# Nanobody edits against a Cesiribacteraceae Rieske domain-containing protein

Target, a Rieske domain-containing protein from Cesiribacteraceae: MNKGLALLLALMAMLFTACDEEEPQGSIPYVPVYIEINLDDLRYQNLNSGGWVYLEGGIRGIVLIKESDSRYLAFERTCTYQPQEECARVEMHPTGIYLHDESCCGSQFDRRGQVLKGPASQPLRQYATARNGVYLIISN

Starting nanobody, numbered sequentially along the chain: QVQLVESGGGLVQAEGSLRLSCLVSGDVDDTAVMGWYRQAPGKQREFVARITGLGRLYYADSVRGRFTISKDNSKKTLYLQMGSLQPEDTAVYYCRLADGEDYWGQGTQVTVSS

The two are predicted to dock like this:
């Protein structure tokens, strides 16, 4: 009788602890982000020609990627592997095909921020984007 | 399946030179990031030098101008040439390689006497 109750309690405890361990120590801290850009500004013309630009903001900068004429993606440049390391920052590869942590661990991420190659195992932090005419708002 | 074996450590007098080697076994991608770290007694492990898949070189400020990182792909070996050594460079030196996973060697002791 006690063994069945102990097993049930152990299963309940494992479910609770699994929920509590979603992010380990060394996660990327929160900082407020609100950026409004005019997409017609020449500073951002690389969004059309190469499909990405860098913005100041977040922890270690933001990369803004044009996925289509109607969709932009914004990612925190802090690499998700050992994000406390000062070098942990992604950049677009010169080919424009993927992001990588060239300066630190060499992890690679696709243009949607998903891991292509470790040691990173979590996708890049993404900021919300909202378009209003020629303006784009990047926020969290 | 990647293994890293450091060698070339030892005792050297201040202002001397030493070359560390790190032999890499296993299959490693050209995009691998390789480097050297060190840990002195009672301190946290710290970055020393790095060579990336694109061939960029990075150095800690404390070693810039005195240490040179290089690799020889035909010998699967990473090097650290250390010059103008000082007692503060005394540490266990670790080879690191990041390629899909993060690999570390067991380290080699460098001791710089005054």

All structures and binding outcomes here were predicted by computation rather than measured.

## A98→T

The first mutant carried A98→T in CDR3, where the alanine rested against target C105. It was predicted to associate with the target far less readily than the starting design, which remained the current lead. No reliable bound structure emerged. Threonine adds a branch and a hydroxyl, which these particular surroundings may not have accommodated, but there were no contacts to confirm that.

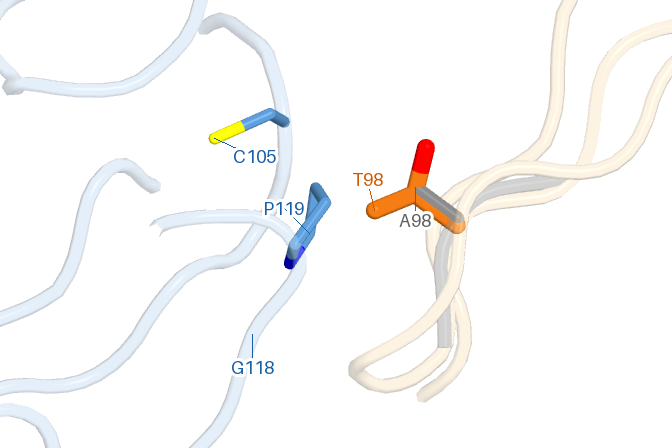
A98→T beside target C105, G118 and P119, with the old side chain gray, the new one orange and target residues blue. Dashes in these pictures mark polar contacts in a single prediction; the description keeps to bonds found in a majority of the models.

## R50→Y

Binder R50, in CDR2, hydrogen-bonded to the backbone of target S103 and lay against target C104. With R50→Y, predicted recognition of the target was far poorer, and the edit was dropped. The complex could not be modelled with confidence. A rigid aromatic ring probably could not reproduce the way arginine's flexible chain delivers a hydrogen-bond donor to the backbone.

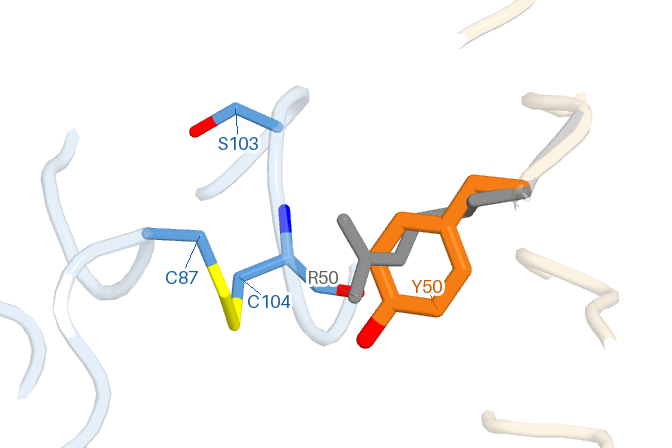
R50→Y with target C87, S103 and C104.

## L54→I + R56→H

This mutant changed two CDR2 residues. L54 leaned on target H100 and E102, while R56 formed a salt bridge with target E91 and also touched E102. Next to the current lead, the mutant was predicted to bind far worse, and neither edit was kept. Its placement on the target was uncertain. Isoleucine branches closer to the backbone than leucine, and histidine is shorter than arginine and mostly uncharged, so either edit could have been responsible.

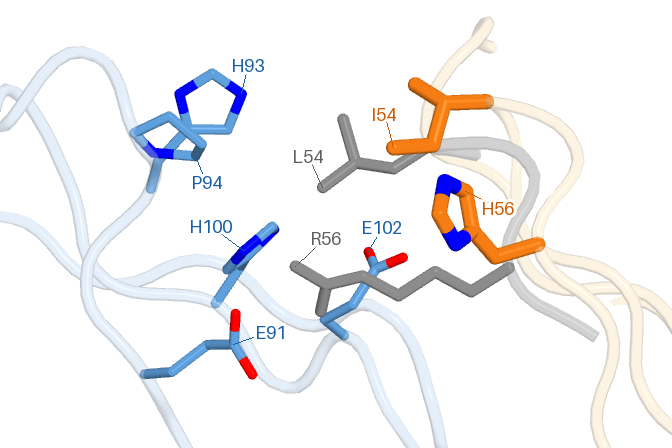
L54→I + R56→H with target E91, H93, P94, H100 and E102.

## R50→S

R50→S put a small polar residue in place of the arginine that contacted target S103 and C104. Predicted affinity decreased sharply, leaving the current lead unchanged. No dependable binding mode was found. Since both a large and a small hydroxyl-bearing residue had fared badly, the position seemed to need arginine's particular reach and hydrogen-bonding group.

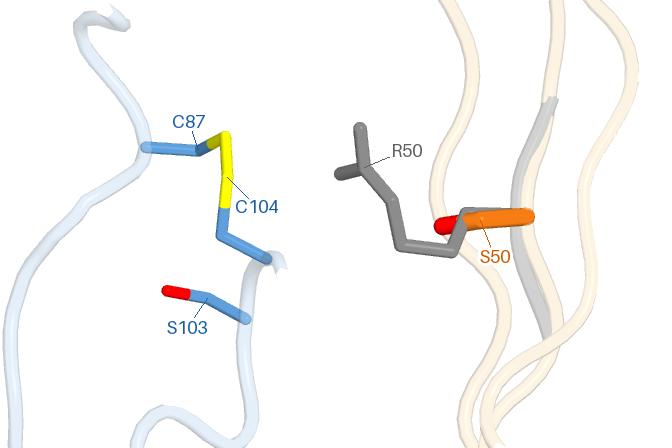
R50→S with target C87, S103 and C104.

## L54→Y

L54→Y exchanged the CDR2 leucine lying against target H100 and E102 for an aromatic residue. The prediction was that affinity would fall steeply should the binder carry this edit, so it was set aside. The mutant had no well-defined position on the target. This patch may suit leucine's shape too closely to accept a longer, flat ring.

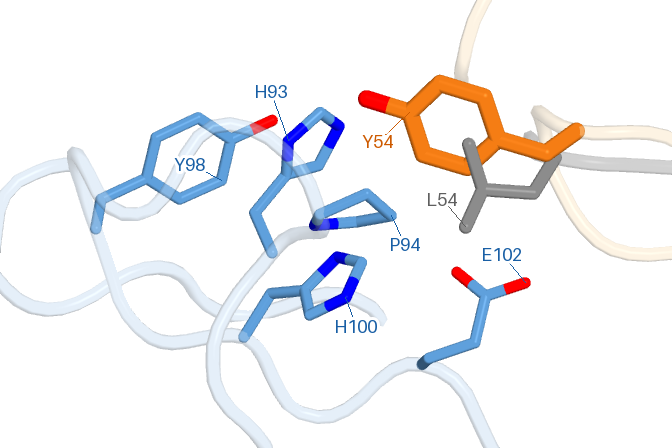
L54→Y with target H93, P94, Y98, H100 and E102.

## R96→S

Binder R96, at the base of CDR3, hydrogen-bonded to the backbone of target C104. The R96→S mutant was predicted to associate far less readily than the current lead and was discarded. It yielded no trustworthy complex. Serine was probably too short to span the gap, and it also removed a positive charge facing a target that is acidic nearby.

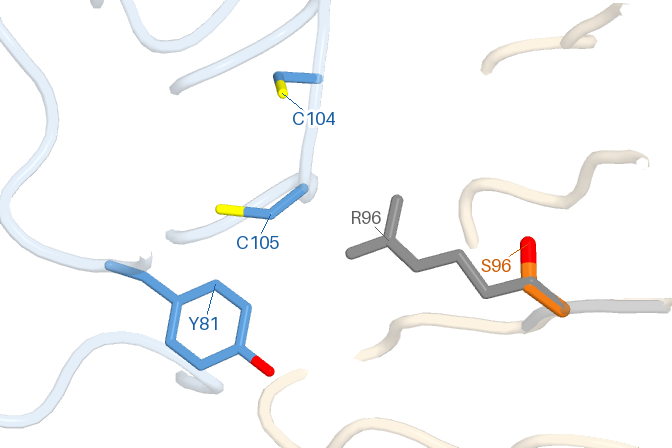
R96→S with target Y81, C104 and C105.

## T52→S + A98→P

In CDR2, T52 both hydrogen-bonded to and pressed against target E102, and in CDR3, A98 touched target C105. With T52→S + A98→P, predicted recognition was much poorer, and the starting design stayed in front. No convincing arrangement of the two proteins emerged. Serine keeps the hydroxyl but loses a methyl group, while proline constrains the backbone and removes its amide hydrogen. Their effects could not be separated.

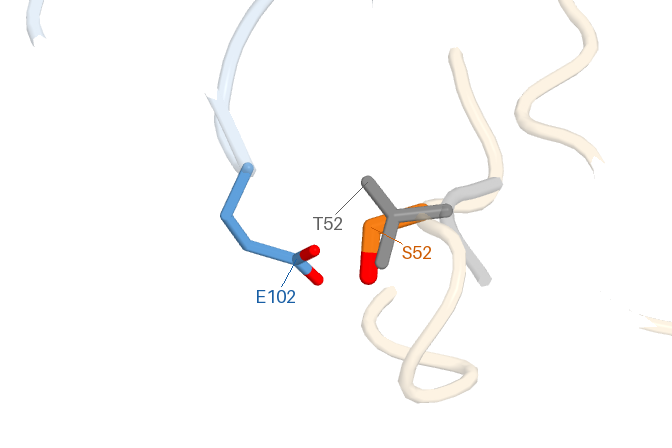
The T52→S edit with target E102.

## E101→G

E101→G removed the side chain of a CDR3 glutamate that only grazed target P119. Next to the current lead, this mutant was predicted to bind better, and it became the new lead. The glycine likewise made only marginal contact with P119, so contacts did not explain the gain. Glycine may have let the loop adopt a more favorable conformation, or shedding a negative charge may have helped.

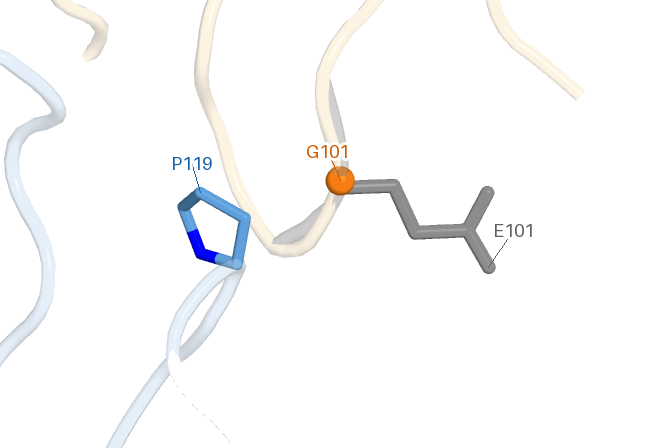
E101→G with target P119.

## V33→P

Binder V33, in CDR1, sat against target C105. The predicted affinity of the V33→P mutant decreased greatly, and the edit was not retained. The proline lay against target G106 instead. Losing the nonpolar contact with the cysteine may have mattered, as may proline's distortion of the backbone at the end of CDR1.

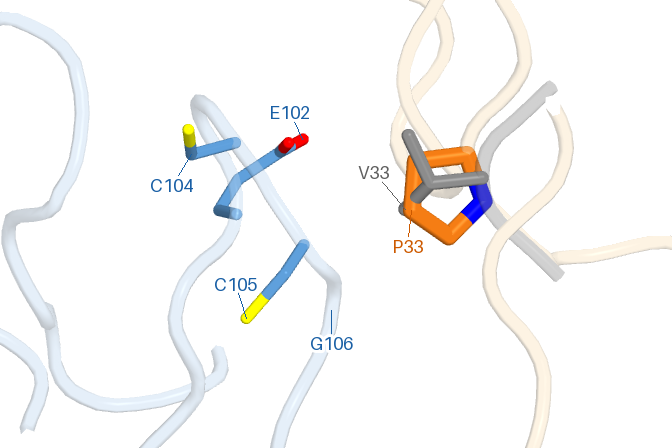
V33→P with target E102, C104, C105 and G106.

## L54→T

In the current lead, binder L54 nestled against target P94, H100 and E102. Affinity was expected to fall a long way should the binder carry L54→T, and leucine was kept. The bound structure could not be assigned reliably. With both the smaller, polar threonine and the larger tyrosine disfavored, this patch appeared to need a nonpolar side chain of about leucine's size and shape.

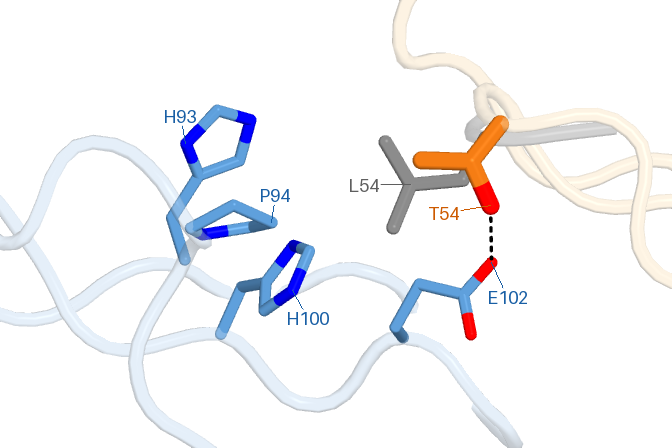
L54→T with target H93, P94, H100 and E102.

## G53→A

G53→A added a methyl group to a CDR2 glycine that just brushed target E102. The mutant was predicted to associate more readily than the current lead and replaced it, now carrying G53→A + E101→G. The alanine packed against target E102, and the two residues formed a backbone-to-backbone hydrogen bond. Binder T52 also gained contact with target S103. The methyl probably filled a little space and steadied the loop against this stretch of the target.

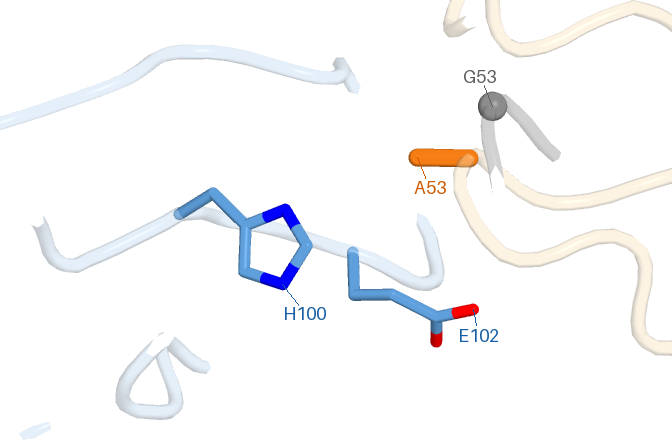
G53→A with target H100 and E102.

## T52→V + R56→L

Both of these CDR2 edits replaced polar side chains with nonpolar ones. T52 hydrogen-bonded to target E102 and touched E102 and S103, while R56 lay along E102 and formed salt bridges with it and target E91. Predicted recognition was far poorer in the mutant, and both edits were dropped. No credible complex was obtained. The pair probably left the target's carboxylates without partners, although neither edit was tested alone.

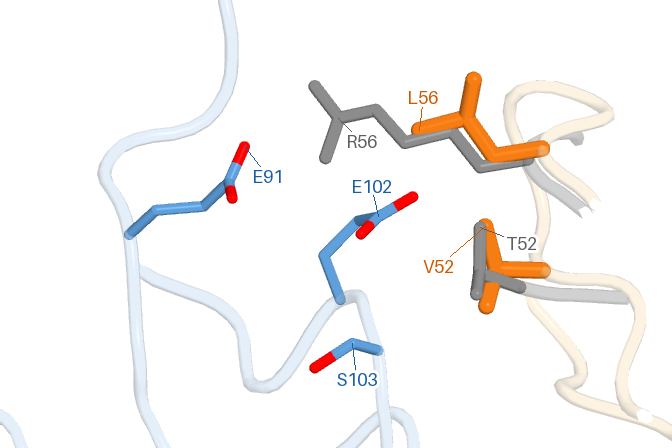
T52→V + R56→L with target E91, E102 and S103.

## L57→I + A98→T

Binder L57, in CDR2, had no consistent contact with the target, while A98 in CDR3 rested on target C105. Next to the current lead, the L57→I + A98→T mutant was predicted to bind better. It became the new lead, with both edits carried forward.

I57 also lacked steady target contact, but T98 hydrogen-bonded to the backbone of target C105 and packed against target P119. Elsewhere, binder T31 gained a hydrogen bond to target K117, binder R50 settled against target C104, and binder V33 moved from target C104 to C105. The contact of binder T52 with target S103 was lost, as was the backbone hydrogen bond from binder A53.

Threonine's hydroxyl and methyl plausibly suited a site offering both exposed backbone and a proline ring. Yet A98→T alone had fared very badly in the starting design, so its effect apparently depended on G53→A, L57→I or E101→G. The gain could not be credited to either new edit alone.

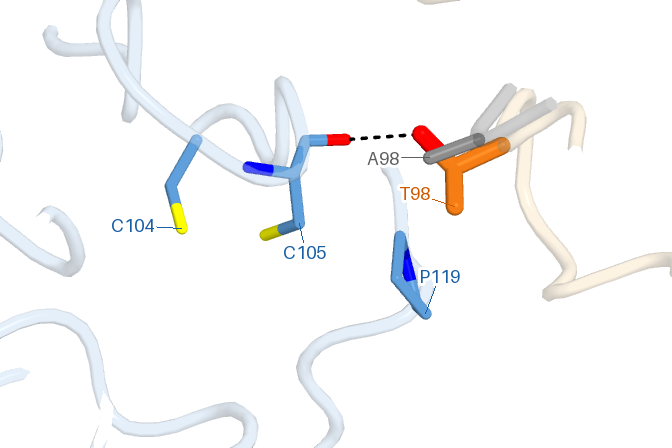
The A98→T edit with target C104, C105 and P119.

## R56→K + G101→S

In the current lead, CDR2 residue R56 lay along target E102 and formed a salt bridge with it, while CDR3 residue G101 skimmed target P119. With R56→K + G101→S, predicted affinity decreased, and neither edit was adopted. The lysine hardly reached E102, and the serine remained only marginally in contact with P119. Positive charge alone evidently did not preserve the salt bridge, though giving up glycine could also have contributed to the decline.

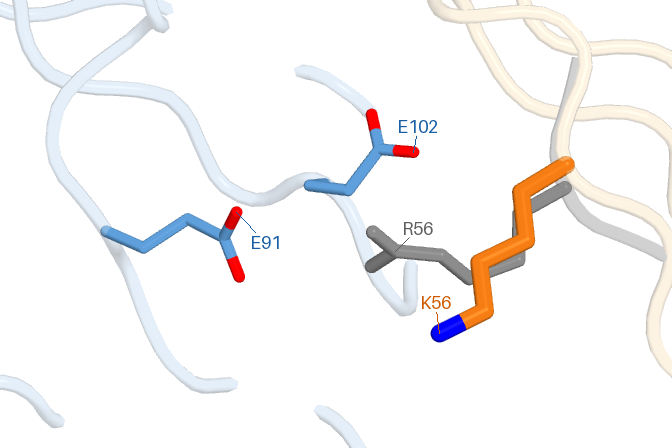
The R56→K edit with target E91 and E102.

## Y58→H

Binder Y58, in CDR2, lay against target S103. Predicted affinity held about steady when the binder carried Y58→H, so the current lead was retained. The smaller ring scarcely touched S103, and binder R50 lost its contact with target C104. However, binder T52 regained target S103, and binder A53 recovered its packing and backbone hydrogen bond with target E102. These shifts may have offset one another.

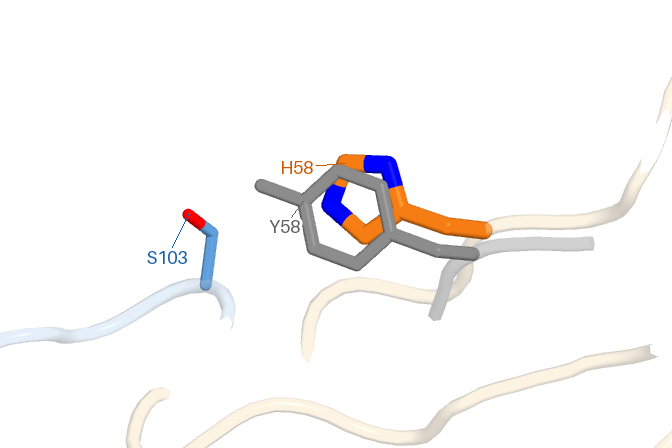
Y58→H with target S103.

## T31→V + D99→G

Both residues engaged target K117, CDR1's T31 through a hydrogen bond and CDR3's D99 through a salt bridge and close packing. The T31→V + D99→G mutant was predicted to associate less readily than the current lead and was not taken forward.

V31 packed against target Q108 and K117, and G99 made a backbone-to-backbone hydrogen bond with target C105. Binder D29 gained packing on K117, binder T98 traded packing on target P119 for C105, and binder V33 lost C105. The new contacts apparently did not compensate for removing two polar partners of the lysine, though each edit's share was unknown.

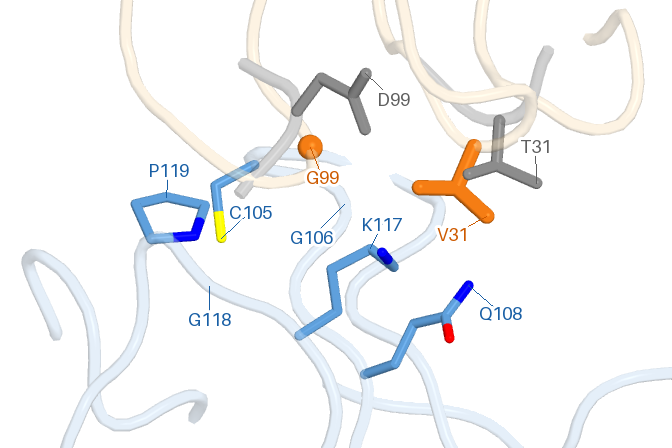
T31→V + D99→G with target C105, G106, Q108, K117, G118 and P119.

## G101→V

G101→V placed a branched side chain at the CDR3 position that only glanced off target P119. Predicted recognition was poorer, and glycine stayed. The valine added no substantial contact, and binder V33 lost its packing against target C105. Glycine had now outperformed both glutamate and valine, which suggested that backbone freedom mattered here more than charge alone.

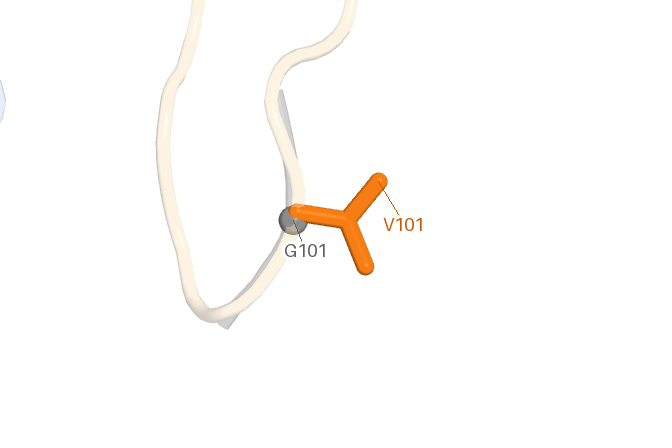
G101→V, with no target residue close enough to be drawn.

## The resulting design and what the target wants

The best design carried G53→A + L57→I + A98→T + E101→G. It was predicted to bind far better than the starting nanobody, with a confidently modelled interface.

Final sequence: QVQLVESGGGLVQAEGSLRLSCLVSGDVDDTAVMGWYRQAPGKQREFVARITALGRIYYADSVRGRFTISKDNSKKTLYLQMGSLQPEDTAVYYCRLTDGGDYWGQGTQVTVSS

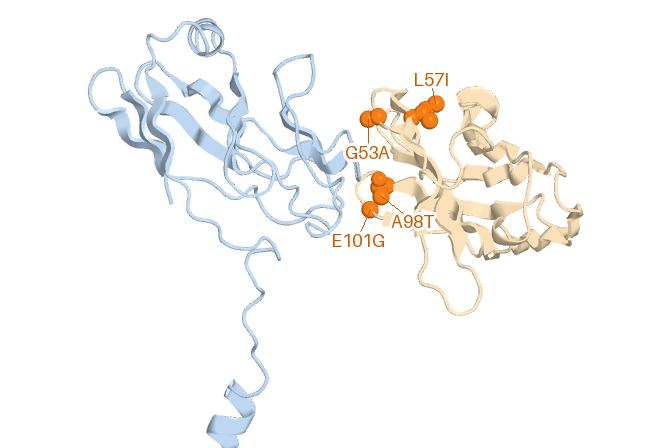
The final complex, with the target pale blue, the binder pale orange and the side chains that differ from the start as orange spheres.

The predictions favored a binder that engaged the target's E102–C105 stretch with both hydrogen bonds and close packing. In CDR2, this meant R50 reaching the backbone of target S103, with T52's hydroxyl and R56's guanidinium meeting target E102, although the evidence for positions 52 and 56 came from paired edits. Leucine at binder position 54 suited the patch formed by target P94, H100 and E102. Alanine was preferred to glycine at 53, though its new contacts did not persist in the final model, and position 58 tolerated either tyrosine or histidine.

Around target C105, the predictions favored a compact nonpolar residue at binder position 33 and, in the company of the other retained edits, threonine at 98. Target K117 was best served by polar and acidic partners, namely binder D29, T31 and D99. Binder position 96 favored a long arginine, which in the final model hydrogen-bonded to target Q82. Binder D102 hydrogen-bonded to target Y81, and binder G100 paired backbones with target G118, though neither position was varied. Glycine was the preferred residue at binder position 101, despite making almost no contact.

The predictions argued against replacing binder R50 or R96, resizing L54, placing proline at 33, or stripping polar partners from target E102 and K117. They also showed that an edit disfavored in one design could belong to a better one once other positions had changed.